Scientist: The target is a thioredoxin family protein from Peribacillus, possibly one domain of it, and the binder is a nanobody. Both chains are numbered sequentially from 1.
Target sequence: MSIHSFSLEQLQQNILDNEIYGIYIYTPICGTCQVASKMLTVVESMLHELKVERIDLNFLPDLANHYKIESVPCFLLFENGTLKERIYAFQSVPDLYTKLNR
Starting nanobody, the first template: QVQLVESGGGSVQAGGSLRLSCAASGSTLPPSSMGWYRQAPGKQRELVAAITSSLRAAYADFVKGRFTISRDNAKNTVYLQMNSLKPEDTAVYYCKALLLTSGAPQKIYNYWGQGTQVTVSS

Structure prediction before any mutation:
């Protein structure tokens, strides 16, 4: 595993290895990404089975093409290897909790 | 219309050096990141190195300090200095640029060059 970034192959393996897996896609200079990440952190504290990987898109841009991610911030939720949620709008902690509580 | 033009590929003996260049044209937005990928015959394309507009760089583990990525933001050009080349570095090297729009949400645009051949003979 690269210490500088995840590979797409490693993320795909993690999706298969976990019953519930999340990928949060961001960039450091994206202001709305910072707000969304804070909301996600709160939801993670409530959903202990959810594993979330935060990916700086600058170092894994192929992720956008592979999963057809059109903008940042974006959260992808996988259940048993299958994409279940694609979230671009991070409206509130309760809204996000409802979408991610599987 | 964004276009990426690679140059600097070619043939070299093992232990030699090459410098790849890739210029991005046709965009009013500076790329958020630029980088190099490579693909050898029968293998999957893999990241070699990437660099952000703030000049933060990341390298694949196989680089092991042999390659250095750099970037000239005024020219929207990325460079890969490849030293101590080995036969296993033989591949087509592709330039990639990631562009993000301003605003919320930031839309994502990815562009690829057509590739340049690097051949390292023993």
Structures and outcomes alike come from computation; no effect described here has been tested in an experiment. The first variant carries I108L, in CDR3. What happens?

Colleague: Predicted affinity falls, so the template keeps Ile108. That residue rests against the target's Leu57, Ala64, Ile69, Glu70 and Ser71, and shares a backbone-to-backbone hydrogen bond with Glu70. Leu108 keeps the hydrogen bond but loses Ala64 and Ile69. Ser33 of the binder gains a hydrogen bond to the Asn58 side chain, which evidently doesn't compensate. Leucine is just as greasy and no smaller, so the likely issue is shape: the branching of isoleucine seems to fill this spot better.

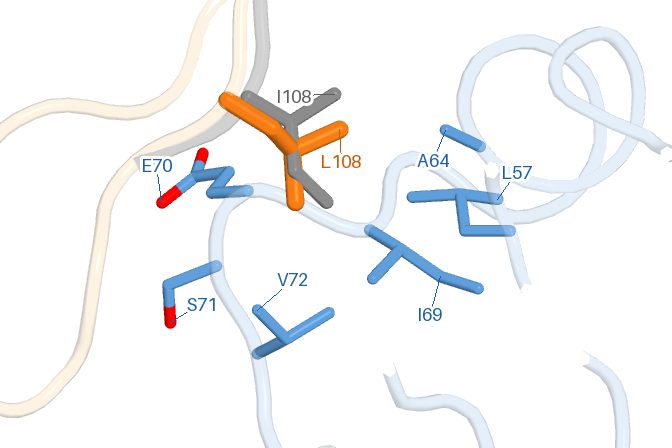
Close-up of I108L, with the old side chain in gray, the new one in orange and target residues Leu57, Ala64, Ile69, Glu70, Ser71 and Val72 in blue. The close-ups each come from a single predicted structure, whose polar contacts are dashed; the text counts only contacts that most of the models share.

Scientist: Next is P105N, also in CDR3.

Colleague: This mutation is computed to be favorable, and Asn105 enters the template. Pro105 sits against the target's Ser71. Asn105 instead lies loosely near Val72, Pro73 and Tyr88, so its own contacts don't explain the gain. Next door, though, the backbone of Ala104 picks up a hydrogen bond to Thr32 of the target, which may be part of the reason.

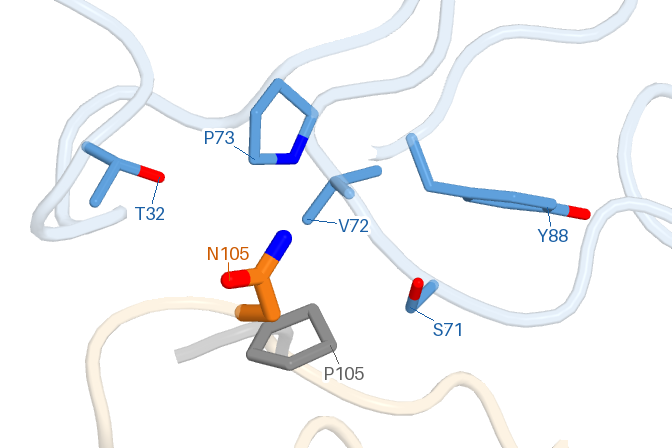
Close-up of P105N, with target residues Thr32, Ser71, Val72, Pro73 and Tyr88.

Scientist: With Asn105 in place, what does A50V do in CDR2?

Colleague: Predicted affinity hardly moves, and Ala50 stays. Alanine is only loosely near the target's Phe59, while the larger valine presses against it. In the same model, Arg56 of the binder loses its salt bridge with the target's Asp56. A small nonpolar gain and a lost charge pair may roughly cancel.

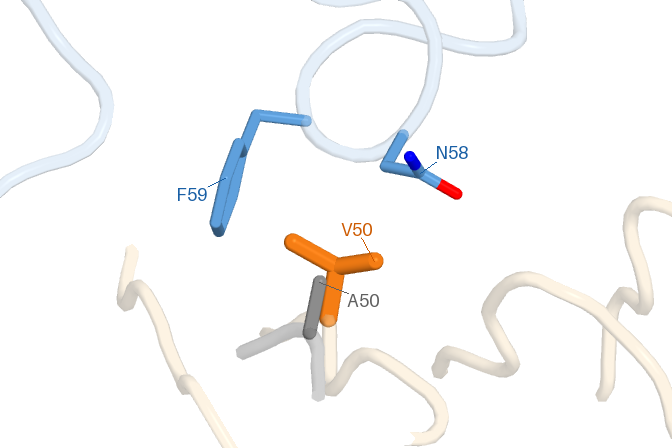
Close-up of A50V, with target residues Asn58 and Phe59.

Scientist: And A104S, in CDR3?

Colleague: No real change is predicted, so the template still has Ala104. The contact here is a hydrogen bond from the residue's backbone to the target's Thr32, and it survives the mutation. The added hydroxyl makes no new contact, which fits a neutral result.

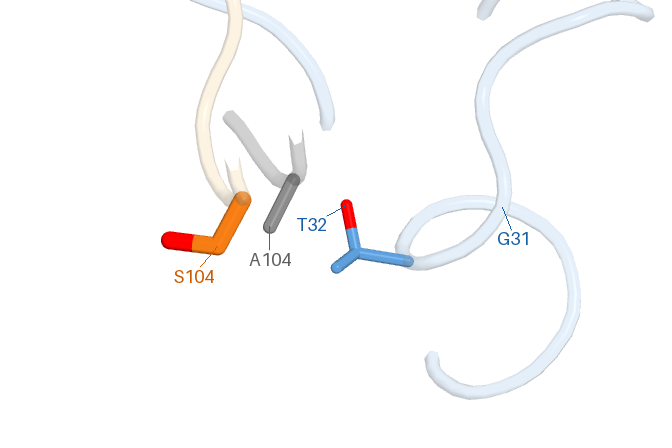
Close-up of A104S, with target residues Gly31 and Thr32.

Scientist: N110L swaps a polar side chain for a greasy one near the end of CDR3. Which way does it go?

Colleague: Predicted affinity rises, and Leu110 joins the template. The side chain of Asn110 makes two hydrogen bonds, one to the backbone of the target's Pro61 and one to Asn65. Leu110 gives up both and lies against Pro61 instead. Counting hydrogen bonds would mislead here; a plausible reading is that nonpolar contact with the proline is worth more at this position.

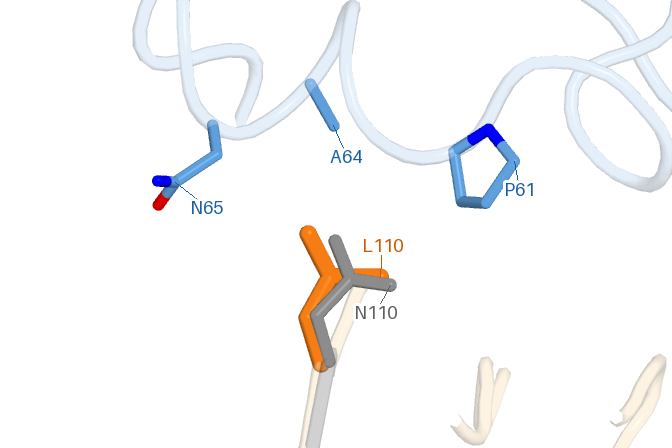
Close-up of N110L, with target residues Pro61, Ala64 and Asn65.

Scientist: The next variant has three mutations at once: T52D in CDR2, plus K96T and A104S in CDR3.

Colleague: Together they are computed to be favorable, and all three are carried forward. Asp52 touches the target's Asn58 and Phe59, just as Thr52 does. Thr96 loses the salt bridge that Lys96 makes with Asp62, and is left only loosely near Pro61. Ser104 keeps the backbone hydrogen bond to Thr32.

Meanwhile Tyr37, a framework residue of the binder, now reaches Pro61 as well as Asp62, and its side chain hydrogen-bonds to the backbone of Asp62. That may offset the lost charge pair. A104S is neutral when tried alone, so it is a weak candidate for the gain, but nothing separates T52D from K96T.

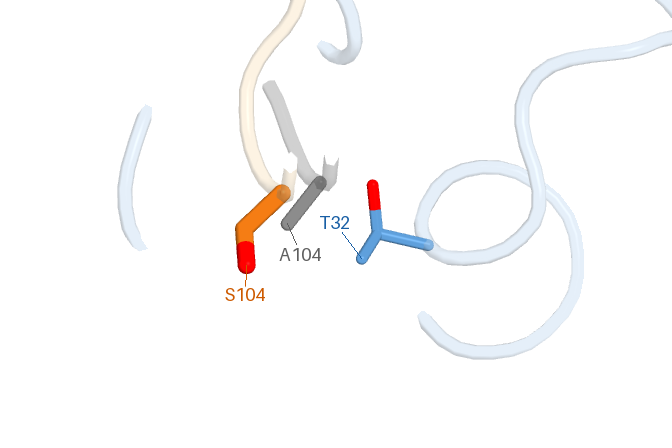
Close-up of A104S from the triple variant, with target residue Thr32.

Scientist: From that template, A57Q in CDR2?

Colleague: It is predicted to be about neutral, and Ala57 remains. This residue meets the target through backbone-to-backbone hydrogen bonds with Met1 and Ile3, and Gln57 keeps them. The longer polar side chain adds no contact of its own, so little is likely to change.

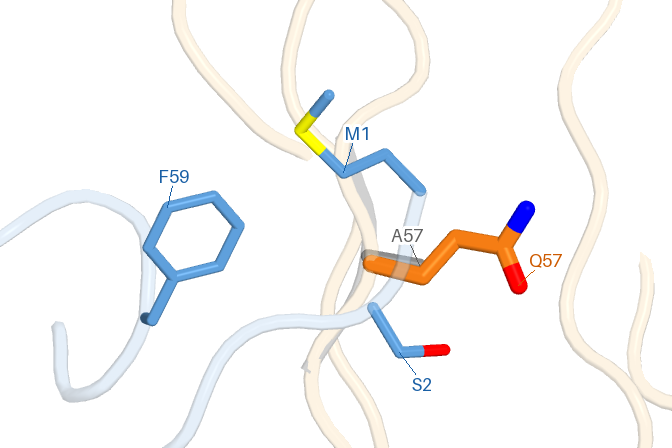
Close-up of A57Q, with target residues Met1, Ser2 and Phe59.

Scientist: Another triple: A58G in CDR2, with S104A and N105P in CDR3.

Colleague: Predicted affinity falls, and none of the three is kept. Ala58 touches the target's Ile3 and Phe59; Gly58, with no side chain, is left only loosely near Phe59. Ala104 rests against Thr32 but no longer has the backbone hydrogen bond to it. Pro105 returns to Ser71.

The loss can't be pinned on one mutation. Less nonpolar contact at 58 and the return of proline at 105 are both reasonable suspects, since P105N helps earlier. Serine and alanine at 104 look interchangeable when compared alone.

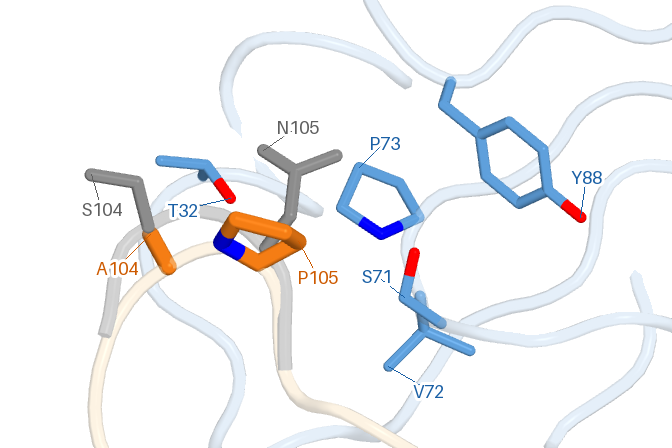
Close-up of N105P and S104A, with target residues Thr32, Ser71, Val72, Pro73 and Tyr88.

Scientist: What about L98M in CDR3?

Colleague: Predicted affinity stays level, and Leu98 is retained. Both side chains lie against the target's Leu57, Asn58 and Pro61. Methionine is also nonpolar and of similar size, so it probably serves this patch equally well.

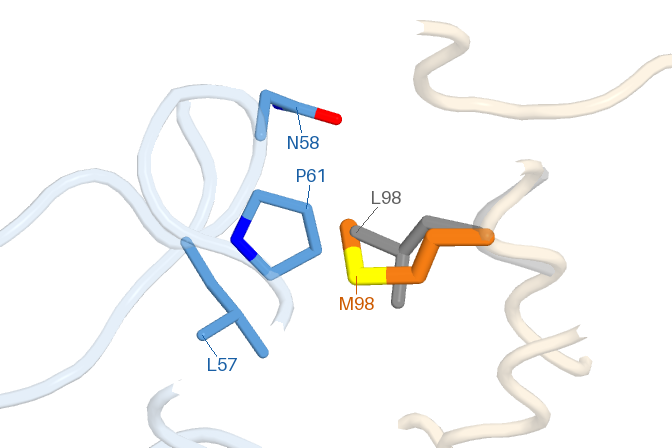
Close-up of L98M, with target residues Leu57, Asn58 and Pro61.

Scientist: Then S32Y and S33V in CDR1, together with K107R in CDR3.

Colleague: This combination is computed to be strongly unfavorable, and the template is unchanged. Ser32 hydrogen-bonds to the target's Asn58. Ser33 touches the same asparagine, and its side chain hydrogen-bonds to that residue's backbone. Lys107 is only loosely near Glu70 and Ser71.

For the variant, the model can't settle on how the binder sits, so the new contacts can't be read. Tyrosine is much bulkier than serine, and valine can't hydrogen-bond through its side chain, so the CDR1 pair may be to blame. The three mutations are never separated, however.

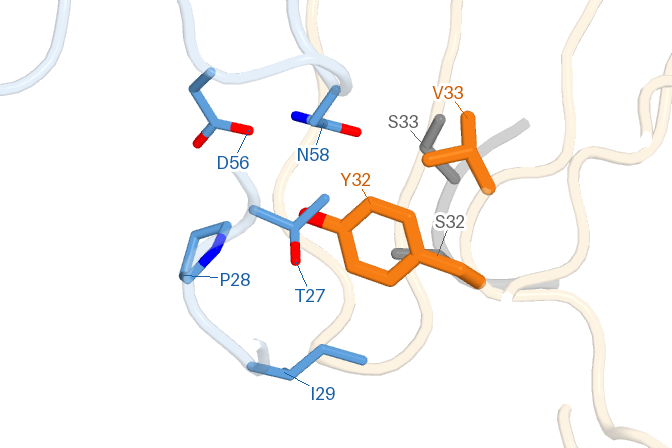
Close-up of S32Y and S33V, with target residues Thr27, Pro28, Ile29, Asp56 and Asn58.

Scientist: N105Y puts an aromatic ring at the position that began as proline.

Colleague: Predicted affinity is essentially unchanged, so Asn105 stays. Tyr105 does make firmer contact with the target's Pro73 than asparagine, which only hovers near Val72, Pro73 and Tyr88. The extra contact seems to be worth little in the prediction, and the contacts don't show why.

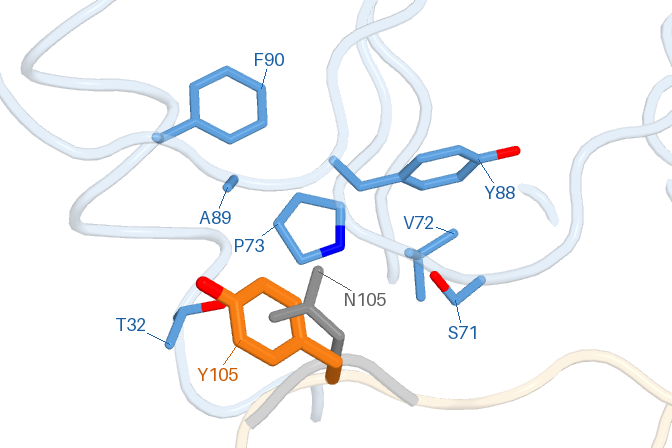
Close-up of N105Y, with target residues Thr32, Ser71, Val72, Pro73, Tyr88, Ala89 and Phe90.

Scientist: Does Q106H matter, one residue along?

Colleague: It comes out neutral, and Gln106 is kept. Either side chain lies against the target's Cys30 and Val72, and the backbone-to-backbone hydrogen bond with Val72 persists. Leu98 of the binder loses its contact with Asn58, at no visible cost. Cys30 belongs to the Cys-Gly-Thr-Cys motif, the classic redox site of thioredoxin-like proteins. Histidine and glutamine are both polar, which may be why they can trade places.

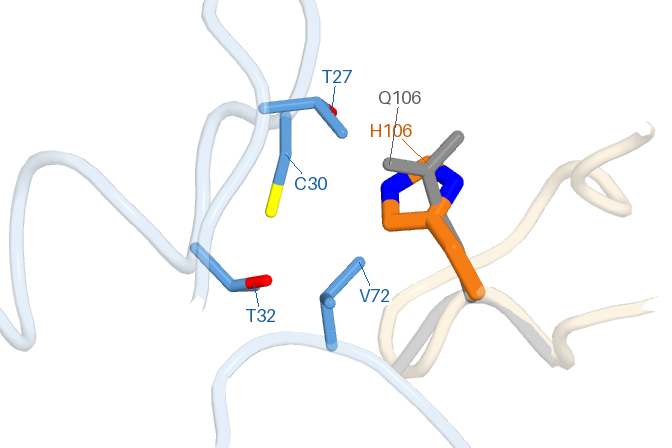
Close-up of Q106H, with target residues Thr27, Cys30, Thr32 and Val72.

Scientist: L55F, in CDR2?

Colleague: The prediction shows no meaningful difference, and Leu55 remains. Leucine is only marginally near the target's Met1, and so is phenylalanine. A larger ring probably can't help where there is so little target to touch.

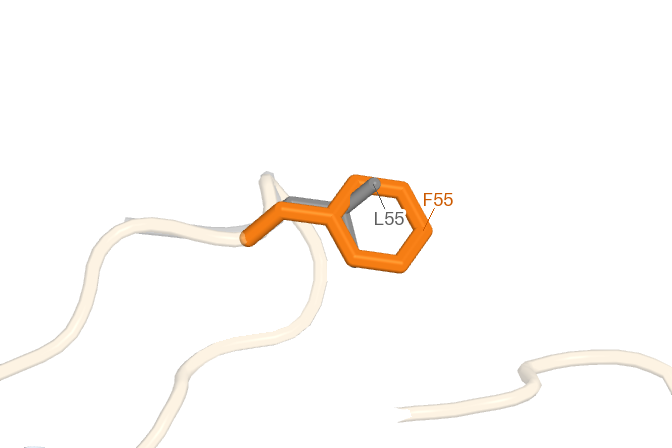
Close-up of L55F, where no target residue is close enough to be drawn.

Scientist: S104P places a proline beside Asn105.

Colleague: Predicted affinity is again about the same, and Ser104 stays. Pro104 retains the backbone hydrogen bond to the target's Thr32. As with alanine and serine, the side chain seems to matter little while that bond is in place.

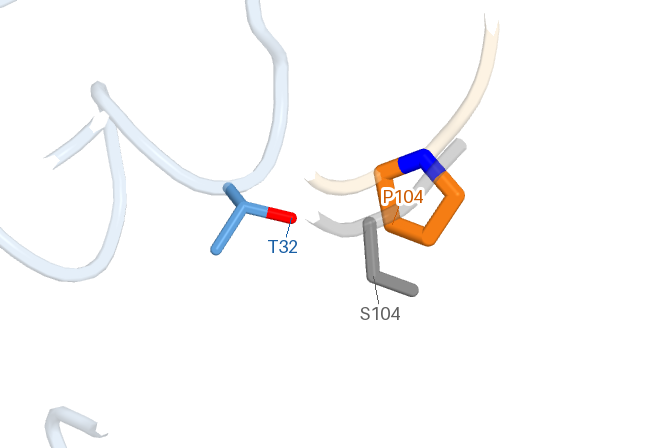
Close-up of S104P, with target residue Thr32.

Scientist: L110G removes the side chain that N110L introduced.

Colleague: Predicted affinity falls sharply, and Leu110 is kept. Leucine lies against the target's Pro61, whereas Gly110 has no lasting contact with the target. Leu98 also loses Asn58, but the same loss accompanies the neutral Q106H, so it is unlikely to be the main cause. The missing nonpolar side chain at 110 is the simpler explanation.

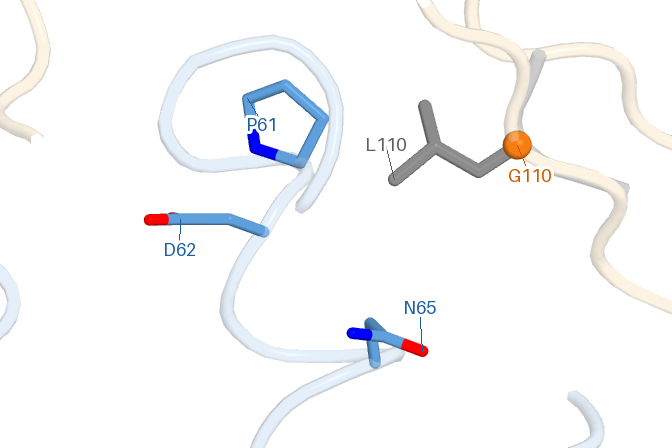
Close-up of L110G, with target residues Pro61, Asp62 and Asn65.

Scientist: And L98R, back at the residue where methionine is tolerated?

Colleague: It is computed to be strongly unfavorable, so Leu98 stays. The leucine sits against the target's Leu57, Asn58 and Pro61. With Arg98 the model gives no reliable placement, so there are no new contacts to interpret. A long, charged side chain is probably a poor substitute for a nonpolar one on this patch.

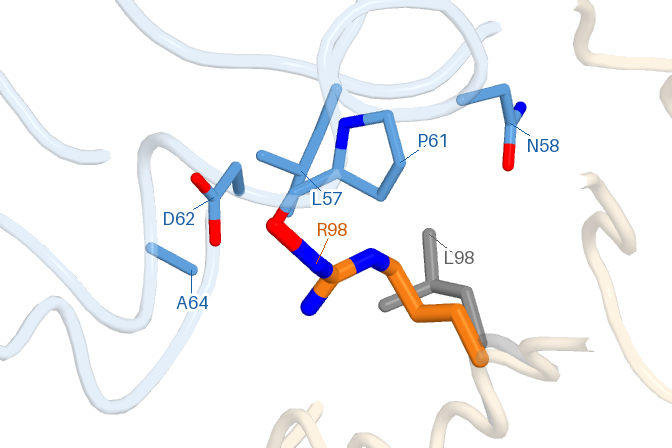
Close-up of L98R, with target residues Leu57, Asn58, Pro61, Asp62 and Ala64.

Scientist: Which design is the overall best, then?

Colleague: The template formed by the triple T52D, K96T and A104S, on top of P105N and N110L. Its predicted affinity is far above that of the starting nanobody, and its interface is modelled with confidence.
Final sequence: QVQLVESGGGSVQAGGSLRLSCAASGSTLPPSSMGWYRQAPGKQRELVAAIDSSLRAAYADFVKGRFTISRDNAKNTVYLQMNSLKPEDTAVYYCTALLLTSGSNQKIYLYWGQGTQVTVSS

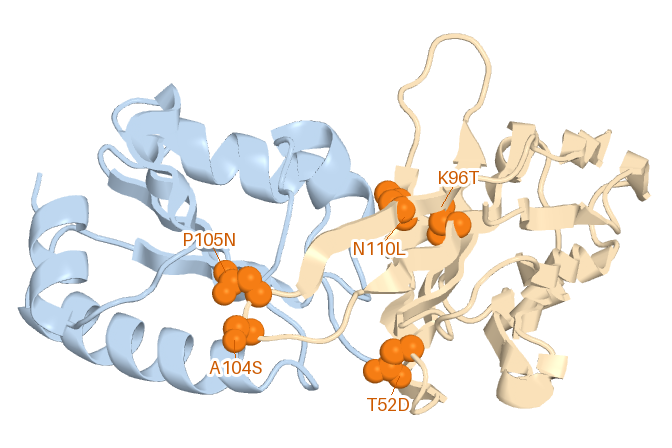
The whole final complex, with the target in pale blue, the binder in pale orange and the side chains that differ from the start as orange spheres.

Scientist: What does this target want from a binder?

Colleague: The predictions favor nonpolar side chains from CDR3 along the target's Leu57 to Pro61 stretch and the nearby Ala64 and Ile69. At 98, leucine or methionine suits; arginine does not. At 110, leucine beats asparagine, and glycine is to be avoided. At 108, isoleucine is preferred to leucine.

CDR1 seems to want small, polar serines at 32 and 33, facing the target's Asn58, though the evidence against larger or nonpolar replacements comes from a combined variant. At 58, alanine looks safer than glycine, with the same caution.

Asparagine or tyrosine at 105 looks better than proline. Aspartate at 52 and threonine at 96 arrive together, so their separate merits are unknown; still, the Lys96 salt bridge with the target's Asp62 is evidently not essential.

Positions 50, 55, 57, 104 and 106 tolerate the changes tried singly. At 57 and 104, the contact that persists comes from the backbone. The broader lesson is to keep the nonpolar contacts at 98, 108 and 110, and not to assume that another hydrogen bond or a bigger side chain will improve predicted affinity.